The target was a glutaredoxin-like protein with this sequence: MRQPNVTVYGSAACPDTQRARDFLDAQSVAYEYKDVDESPELNPYLADLNHGTRVIPTIRLNNMILINPSEQELSRELKSVTSLIDNQGGS

The starting antibody Fv (heavy chain H:, light chain L:, each numbered sequentially) was: VH: QVQLLESGAVLARPGTSVKISCKASGFTITDYYMHWVKQRPGQGLEWIGGNYAGNGKTMYDPKFQGRVTITADTSTSTVFMELSSLRSEDTAVYYCARLSQLEIEYWGQGTLVTVSS VL: DIQMTQSPSSLSASVGDRVTITCKASQDILIFVSWYQQKPEKAPKSLIYYEDILEDGVPSRFSGSGSGTDYTLTISSLQPEDFATYYCLQRYSLPLTFGGGTKVEIK

This is the structural model for those sequences.
Amino acid sequence: MRQPNVTVYGSAACPDTQRARDFLDAQSVAYEYKDVDESPELNPYLADLNHGTRVIPTIRLNNMILINPSEQELSRELKSVTSLIDNQGGS
Amino acid sequence: QVQLLESGAVLARPGTSVKISCKASGFTITDYYMHWVKQRPGQGLEWIGGNYAGNGKTMYDPKFQGRVTITADTSTSTVFMELSSLRSEDTAVYYCARLSQLEIEYWGQGTLVTVSS
Amino acid sequence: DIQMTQSPSSLSASVGDRVTITCKASQDILIFVSWYQQKPEKAPKSLIYYEDILEDGVPSRFSGSGSGTDYTLTISSLQPEDFATYYCLQRYSLPLTFGGGTKVEIK
Repeated sequence: MRQPNVTVYGSAACPDTQRARDFLDAQSVAYEYKDVDESPELNPYLADLNHGTRVIPTIRLNNMILINPSEQELSRELKSVTSLIDNQGGS
Repeated sequence: QVQLLESGAVLARPGTSVKISCKASGFTITDYYMHWVKQRPGQGLEWIGGNYAGNGKTMYDPKFQGRVTITADTSTSTVFMELSSLRSEDTAVYYCARLSQLEIEYWGQGTLVTVSS
Repeated sequence: DIQMTQSPSSLSASVGDRVTITCKASQDILIFVSWYQQKPEKAPKSLIYYEDILEDGVPSRFSGSGSGTDYTLTISSLQPEDFATYYCLQRYSLPLTFGGGTKVEIK
């Protein structure tokens, strides 16, 4: 069974985080959610992922890091990953 | 292998409630979104809502908000949908489904709910 | 809510015909459309997701296409077992919404 490994780093107070999570929920894409307000040690890690500037949401999709992606950006990357994973199940 | 087995048909009176079960086998329900879909006799499909048992999130179509409760029991690998204040337009087949844009989708066999006086 | 307008509502065709079913979304859904086949007294069966990716075991005569608001399911050479009702589903935003269905009857 194939599933991409998806992690959303964000904050409950962040509208962009909420939009990203709502988008993934509509796709039925399972993800782990890590809240920076609950785990402040994540902030230096997220800053390192973006040239010293912490950004939320940040989405890890397998080995790819997406910095506050647009829905178009996220949809493009999700389809790309799904196509690669699905090649053994495609007809 | 993967199977979604729904509870049996229900005959109910208006104003009562019904709770439908959907027992999953062949996968871990905390890893997937589970959805509920309504189909009235001779009519099309209508999404009711769903849940992700992995984090407890639930989602409802606003048309059903307040009358529908979707829950899961991970120890028995079972998802439930409870519909309250039944009326005649609730007469339908109710499907549970593992819908996914990432994996093969599976559907239960459907549960007929008949609401009559 | 995103409305999915599916057409035609029904059609009759002969074995071997090319059949085309369309769904028009009330807004851009960024290719997040799935297609389902349902036979009488049976649960729906997934055919296509992400606009054009076939589910495992779906015959290659089925294909999907489209972008933006306009999406199409095509059966290139209709077979007797393709008698069914077909539905599109948008997966872009909640609530998820189905098209109204297309009943395909074999002459």

All structures and binding effects below came from computation rather than measurement.

The first variant was L:Leu30Tyr, in CDR-L1, where the leucine lay against Glu71 and Gln72 of a target helix (residues without a chain prefix are the target's). Predicted affinity held steady, and the starting design remained the current lead. The variant could not be placed reliably, so the tyrosine's contacts were unknown.

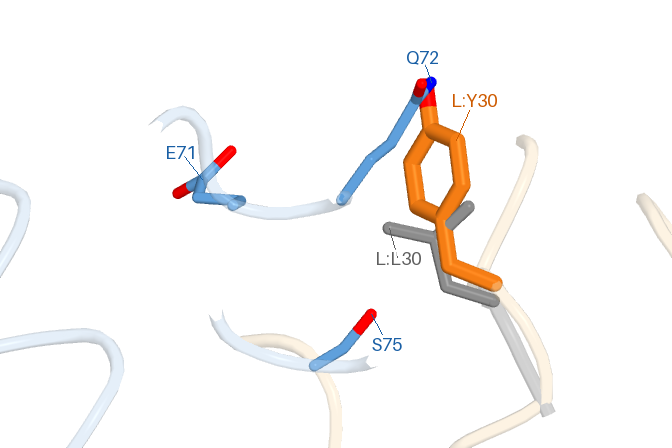
L:Leu30Tyr beside target Glu71, Gln72 and Ser75, with the old side chain gray, the new one orange and target residues blue. Only one of the repeated predictions is pictured each time, with dashes for its possible hydrogen bonds; some don't hold up in repeat predictions, and the text doesn't count them.

H:Ser100Thr added a methyl group to a CDR-H3 residue that only grazed Ser28. Modelled affinity matched that of the current lead, and the swap was not kept. No dependable structure emerged, though the result suggested that a little extra bulk was tolerated.

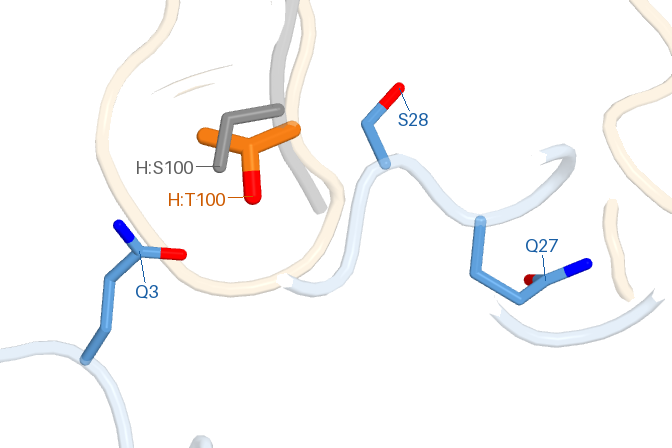
H:Ser100Thr with target Gln3, Gln27 and Ser28.

The next variant combined H:Leu102Thr/L:Leu30Phe/L:Ser93Lys/L:Leu96Phe. H:Leu102 had rested on Pro4 and Val29 and hydrogen-bonded to Arg2 through its backbone. L:Leu30 met Glu71 and Gln72, while L:Leu96 and, faintly, L:Ser93 touched Ala26. With these swaps, predicted affinity fell, and the set was dropped. The pose was uncertain, and no single swap could be blamed.

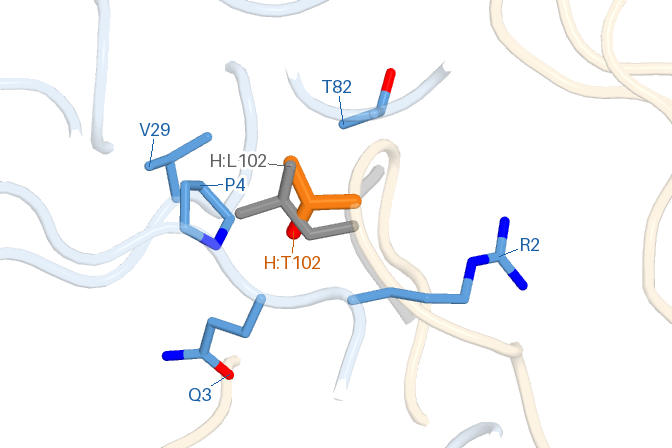
H:Leu102Thr with target Arg2, Gln3, Pro4, Val29 and Thr82.

In H:Leu99Glu/H:Glu103Val/L:Leu30Tyr/L:Tyr50Arg, the heavy-chain swaps replaced a marginal contact with Ser28 and packing along Met1, Arg2 and Gln3. Besides L:Leu30, the light chain gave up L:Tyr50, which covered Leu78, Lys79 and Thr82. This binder was predicted to be weaker than the current lead and was discarded. No reliable pose was obtained, although an arginine near Lys79 could have been electrostatically unfavorable.

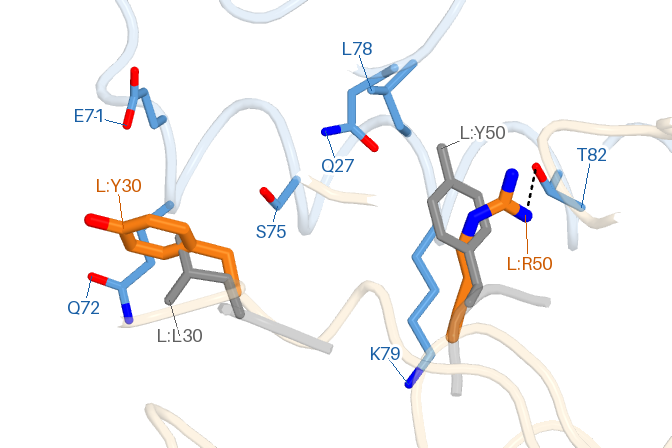
L:Tyr50Arg and L:Leu30Tyr with target Gln27, Glu71, Gln72, Ser75, Leu78, Lys79 and Thr82.

H:Ser100Asp put a negative charge at the position bordering Ser28. Computed binding was flat against the current lead, which stayed in place. The structure was again unresolved, but like threonine, aspartate appeared to offer no advantage here.

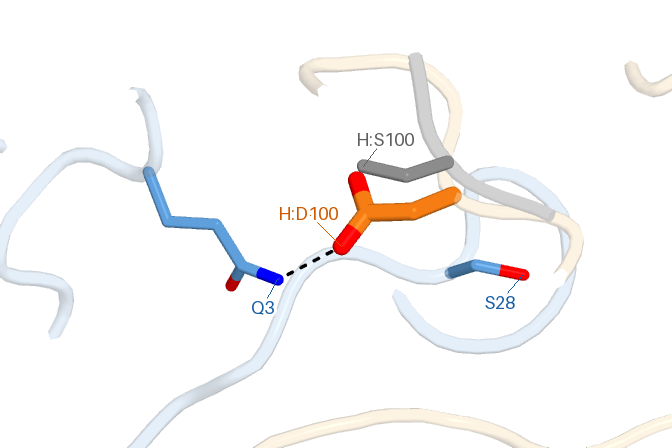
H:Ser100Asp with target Gln3 and Ser28.

H:Leu102Glu/L:Ile53Asp exchanged two hydrophobic residues for acids. The leucine had contacted Arg2, Pro4 and Val29, and the isoleucine, in CDR-L2, had leaned on Lys79. For this variant, predicted affinity improved, and it became the current lead. L:Asp53 formed a salt bridge with Lys79, whereas H:Glu102 merely brushed Thr82. The pose shifted, bringing L:Phe32 against Glu71 and Gln72 and loosening heavy-chain contacts with Asp25. Charge pairing with Lys79 was a plausible cause, but neither swap was tested alone.

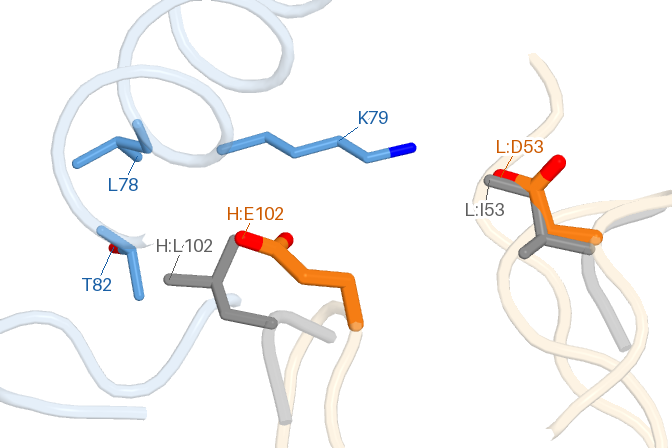
H:Leu102Glu and L:Ile53Asp with target Leu78, Lys79 and Thr82, the old binder overlaid on the new pose.

H:Tyr32Leu/H:Tyr52Glu/H:Met59Arg/L:Tyr92Trp followed. The heavy-chain residues had touched Met1, Ala30 and Asp25, respectively, and L:Tyr92 had lain against Phe23 and Glu71, hydrogen-bonding to the latter. Modelled affinity decreased sharply relative to the current lead, and the variant was set aside. With no trustworthy pose, the cause stayed open, though replacing three interface tyrosines together may have disturbed the fit.

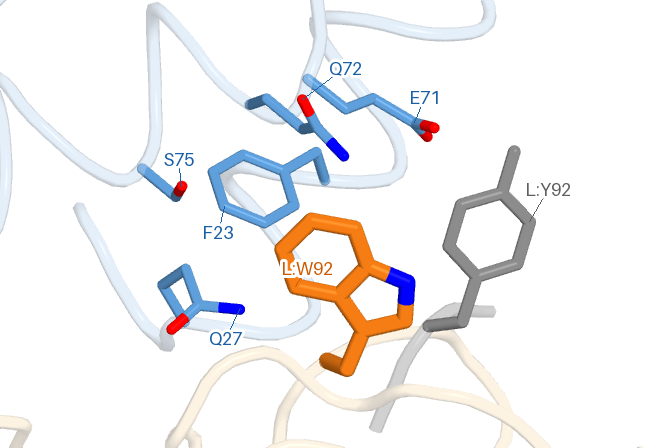
L:Tyr92Trp with target Phe23, Gln27, Glu71, Gln72 and Ser75.

H:Leu99Ala shortened a CDR-H3 side chain that by then had no stable target contact. With alanine in place, predicted affinity rose, and the swap was carried forward. H:Ala99 scarcely reached Ser28, but nearby H:Gln101 gained contact with Val29. The effect was probably indirect, with the smaller residue letting the loop settle against the target.

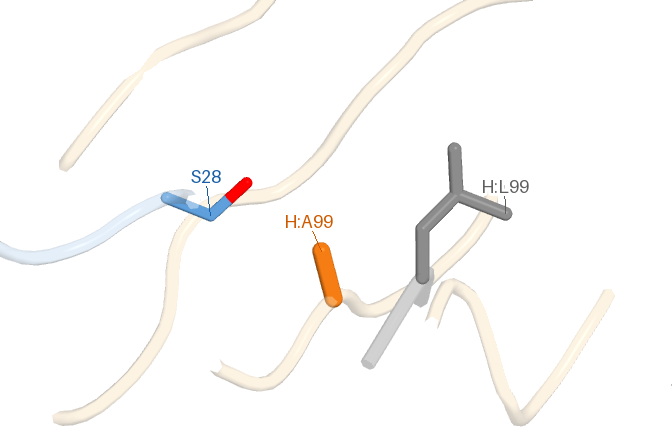
H:Leu99Ala with target Ser28.

L:Phe32Asn replaced a CDR-L1 ring that lay against Phe23, Glu71, Gln72 and Ser75. This binder was predicted to be stronger than the current lead and succeeded it. The asparagine hydrogen-bonded to Gln27 and Ser75. H:Tyr33 regained its hydrogen bond to Asp25, and H:Asp31 and H:Tyr32 engaged Gln3, although H:Gln101 left Val29. A small amide, able to donate and accept hydrogen bonds, seemingly suited this partly polar patch better than a ring.

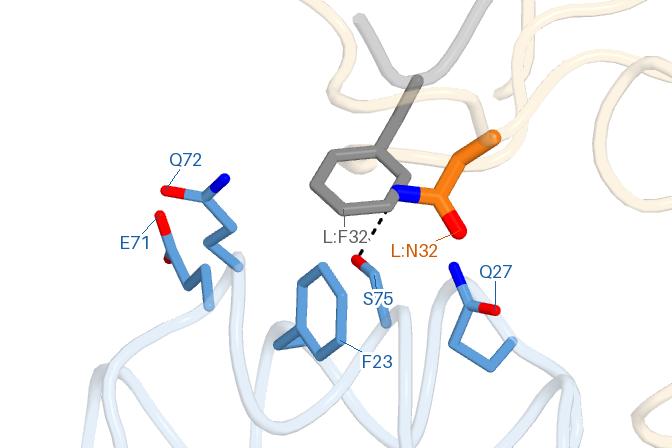
L:Phe32Asn with target Phe23, Gln27, Glu71, Gln72 and Ser75.

H:Gln101Leu altered a CDR-H3 residue that sat against Pro4 and Thr82. Computed binding was level with the current lead, and the swap was not retained. The leucine kept those neighbors and added Leu78 and Val81, while H:Tyr33 lost its packing with Asp25 and its bond to the Val29 backbone. The hydrophobic gain may have been offset by those losses.

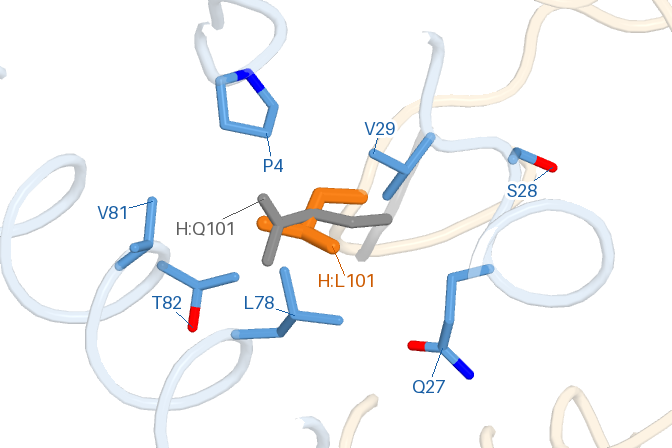
H:Gln101Leu with target Pro4, Gln27, Ser28, Val29, Leu78, Val81 and Thr82.

The next set was H:Tyr32Leu/H:Tyr33Leu/H:Lys57Tyr/L:Asp52Val. H:Tyr32 had touched Gln3, and H:Tyr33 had spanned Asp25, Ser28 and Val29, hydrogen-bonding to Asp25 and the Val29 backbone. H:Lys57 and L:Asp52 had formed salt bridges with Asp25 and Lys79, respectively. Predicted affinity declined steeply, leaving the current lead unchanged. H:Leu32 still met Gln3 and H:Tyr57 hydrogen-bonded to Asp25, but H:Leu33 offered only packing with Ser28 and Ala30, and L:Val52 made no lasting contact. The lost salt bridges and tyrosine hydrogen bonds probably shared the cost.

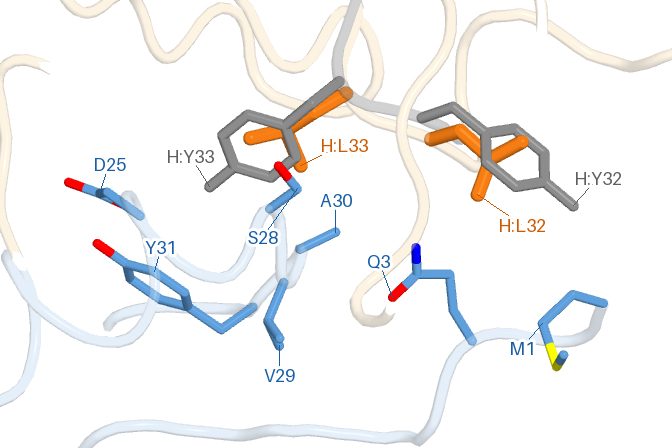
H:Tyr33Leu and H:Tyr32Leu with target Met1, Gln3, Asp25, Ser28, Val29, Ala30 and Tyr31.

H:Asn55Gln lengthened a CDR-H2 residue that had no persistent contact with the target. Modelled affinity increased relative to the current lead, and the swap was adopted. The glutamine hydrogen-bonded to Arg21 and the backbone of Tyr31, and rested against that tyrosine. H:Tyr52 also engaged Tyr31. The extra methylene apparently brought the amide within reach of new partners at the edge of the site.

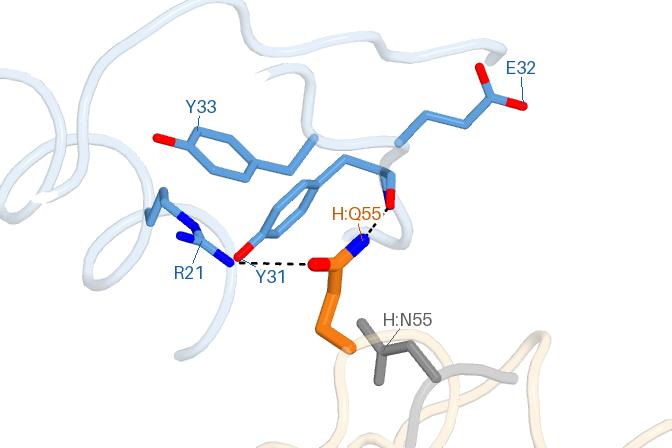
H:Asn55Gln with target Arg21, Tyr31, Glu32 and Tyr33.

L:Tyr50Val removed the CDR-L2 ring that covered Leu78, Lys79 and Thr82, along with its hydrogen bond to Gln27. With valine there, predicted affinity fell, and the tyrosine was kept. Valine contacted only Lys79, preserving the backbone hydrogen bond to it, and H:Gln101 lost its bond to the Leu78 backbone. The side chain was probably too short to cover this face of the helix.

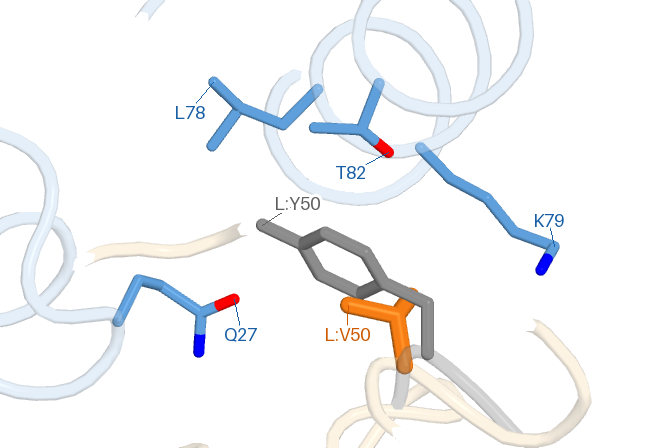
L:Tyr50Val with target Gln27, Leu78, Lys79 and Thr82.

H:Tyr33Asp changed the CDR-H1 residue that lay across Asp25, Ser28 and Val29 and hydrogen-bonded to Asp25 and the Val29 backbone. This binder was predicted to be much weaker than the current lead and was dropped. The aspartate reached only Ser28, the pose shifted, and the bonds from H:Tyr52 to Tyr31 and from H:Gln55 to Arg21 disappeared. The tyrosine likely anchored this side of the interface, and an acid near Asp25 may have added repulsion.

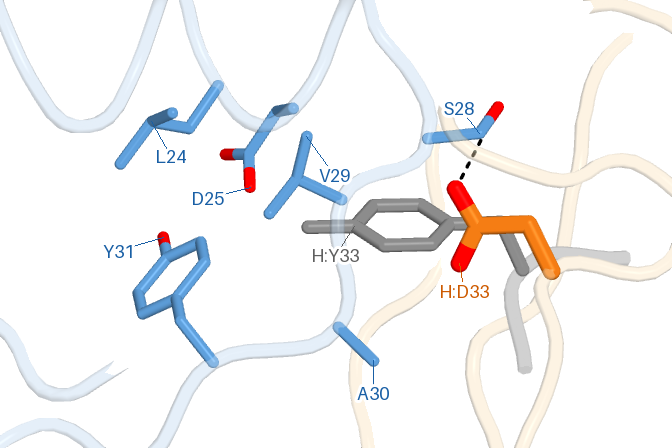
H:Tyr33Asp with target Leu24, Asp25, Ser28, Val29, Ala30 and Tyr31.

L:Tyr50Phe removed only the hydroxyl from the residue that bonded to Gln27 and covered Leu78, Lys79 and Thr82. Computed binding was essentially unchanged, and the current lead stood. Phenylalanine lost the Gln27 bond but kept the helix packing and the backbone bond to Lys79. Taken with the valine result, this suggested that the ring mattered more than its hydroxyl.

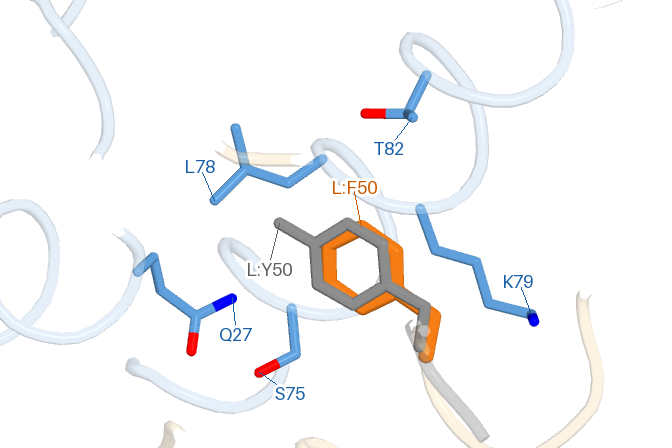
L:Tyr50Phe with target Gln27, Ser75, Leu78, Lys79 and Thr82.

H:Ala99Met/L:Tyr50Asn/L:Ser93Asn/L:Leu96Ile changed that ring again, together with the residue skimming Ser28 and two CDR-L3 residues beside Ala26. Predicted affinity declined markedly, and none of the swaps was kept. L:Asn50 hydrogen-bonded to Thr82 and, through its backbone, to Lys79, but no longer covered the helix. The other new residues made only slight contact, and the heavy chain lost contacts with Gln3 and Pro4. Losing the ring and restoring bulk at H:99 both fitted earlier results, but their effects could not be separated.

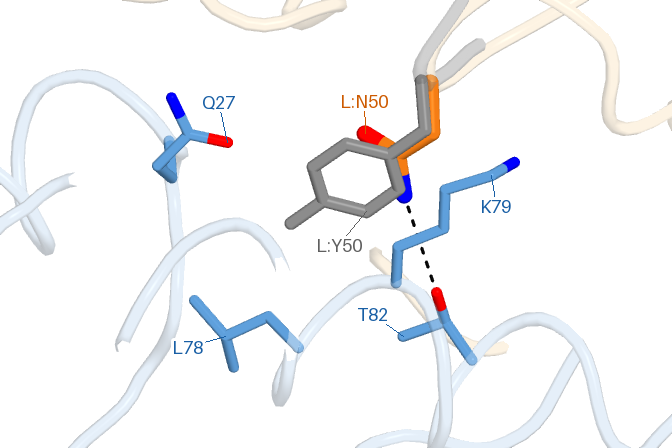
L:Tyr50Asn with target Gln27, Leu78, Lys79 and Thr82.

In H:Ser100Thr/H:Gln101Leu/L:Glu55Ala/L:Leu96Trp, the serine had made only glancing contacts, and the glutamine had nestled among Pro4, Val29, Leu78 and Thr82. L:Glu55 had no steady partner, and L:Leu96 rested on Ala26. Modelled affinity increased, and this variant became the current lead. H:Thr100 settled against Gln3, H:Leu101 filled the glutamine's largely nonpolar site, and L:Trp96 hydrogen-bonded to the Ala26 backbone. L:Ala55 stayed out of contact, while H:Lys57 gained a bond to Tyr31. Each heavy-chain swap had been neutral alone in an earlier lead, so the gain may have come from the light chain, the combination or the changed background.

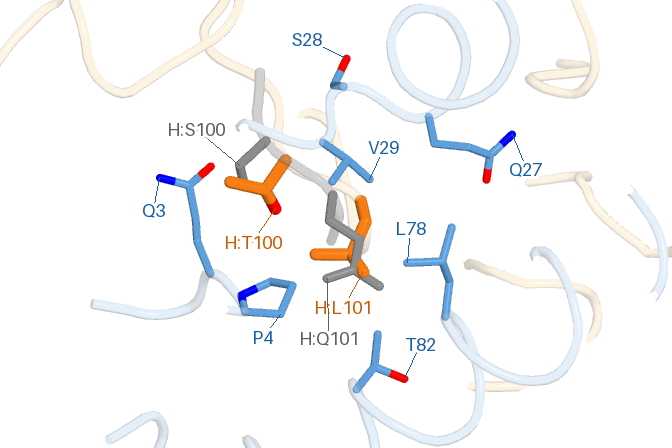
H:Gln101Leu and H:Ser100Thr with target Gln3, Pro4, Gln27, Ser28, Val29, Leu78 and Thr82.

H:Tyr33His/L:Ile31Arg/L:Tyr49Arg/L:Arg91His again replaced the tyrosine spanning Asp25 to Val29. L:Ile31 had touched Lys79, framework residue L:Tyr49 had met Thr82 and bonded to Asp86, and L:Arg91 had bonded to Gln27 and Ser28. With these swaps, predicted affinity fell substantially, and the current lead was retained. H:His33 kept the Asp25 bond but lost that to Val29, and L:His91 kept only its own backbone bond to Gln27. L:Arg49 hardly reached the target, and L:Arg31 lay against the similarly charged Lys79. Lost hydrogen bonds and charge repulsion probably both contributed.

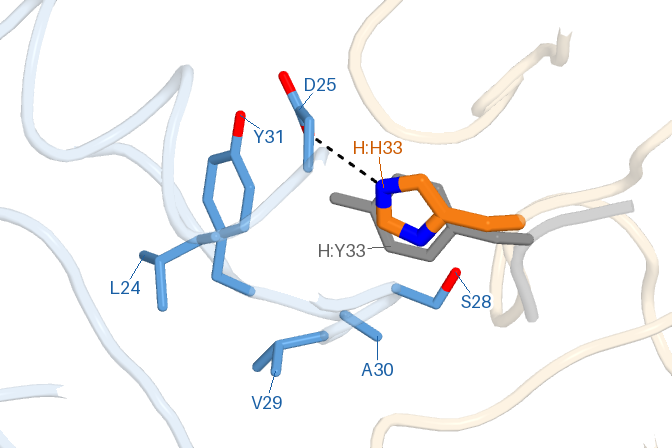
H:Tyr33His with target Leu24, Asp25, Ser28, Val29, Ala30 and Tyr31.

The best design overall carried H:Asn55Gln/H:Leu99Ala/H:Ser100Thr/H:Gln101Leu/H:Leu102Glu and L:Phe32Asn/L:Ile53Asp/L:Glu55Ala/L:Leu96Trp. It was predicted to bind far better than the starting design, and its interface was modelled with confidence.

Its sequence was: VH: QVQLLESGAVLARPGTSVKISCKASGFTITDYYMHWVKQRPGQGLEWIGGNYAGQGKTMYDPKFQGRVTITADTSTSTVFMELSSLRSEDTAVYYCARATLEEIEYWGQGTLVTVSS VL: DIQMTQSPSSLSASVGDRVTITCKASQDILINVSWYQQKPEKAPKSLIYYEDDLADGVPSRFSGSGSGTDYTLTISSLQPEDFATYYCLQRYSLPWTFGGGTKVEIK

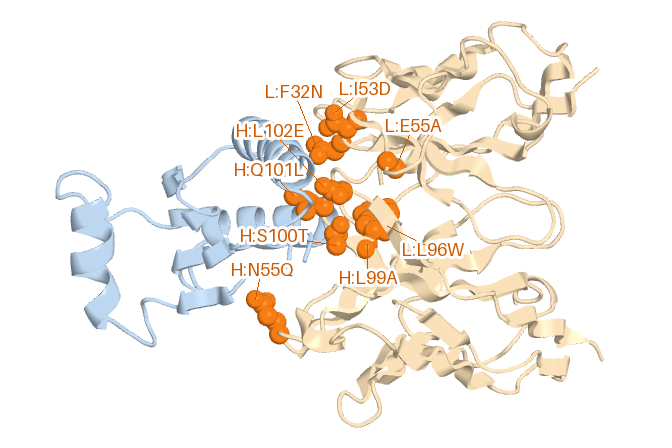
The final complex, with the target pale blue, the binder pale orange and side chains that differ from the start shown as orange spheres.

Overall, the predictions favored a binder that engaged both the Asp25 to Tyr31 segment and the helix bearing Lys79. Single swaps gave the clearest guidance: tyrosine at H:33 across Asp25, Ser28 and Val29, an aromatic ring at L:50 over Leu78, Lys79 and Thr82, and a small residue at H:99. They also favored amides, with asparagine at L:32 for Gln27 and Ser75 and the longer glutamine at H:55 for Arg21 and Tyr31.

Support was less direct for acids at L:52 and L:53 facing Lys79, glutamate at H:102 (which paired with Arg2 in the final model), lysine at H:57 facing Asp25, and hydrogen bonds from L:Tyr49, L:Arg91 and L:Trp96. Positions L:30, H:100 and H:101 tolerated the alternatives tried singly. The predictions argued against replacing the rings at H:33 and L:50 with small side chains and, more tentatively, against bulk at H:99, positive charge near Lys79 and giving up established salt bridges.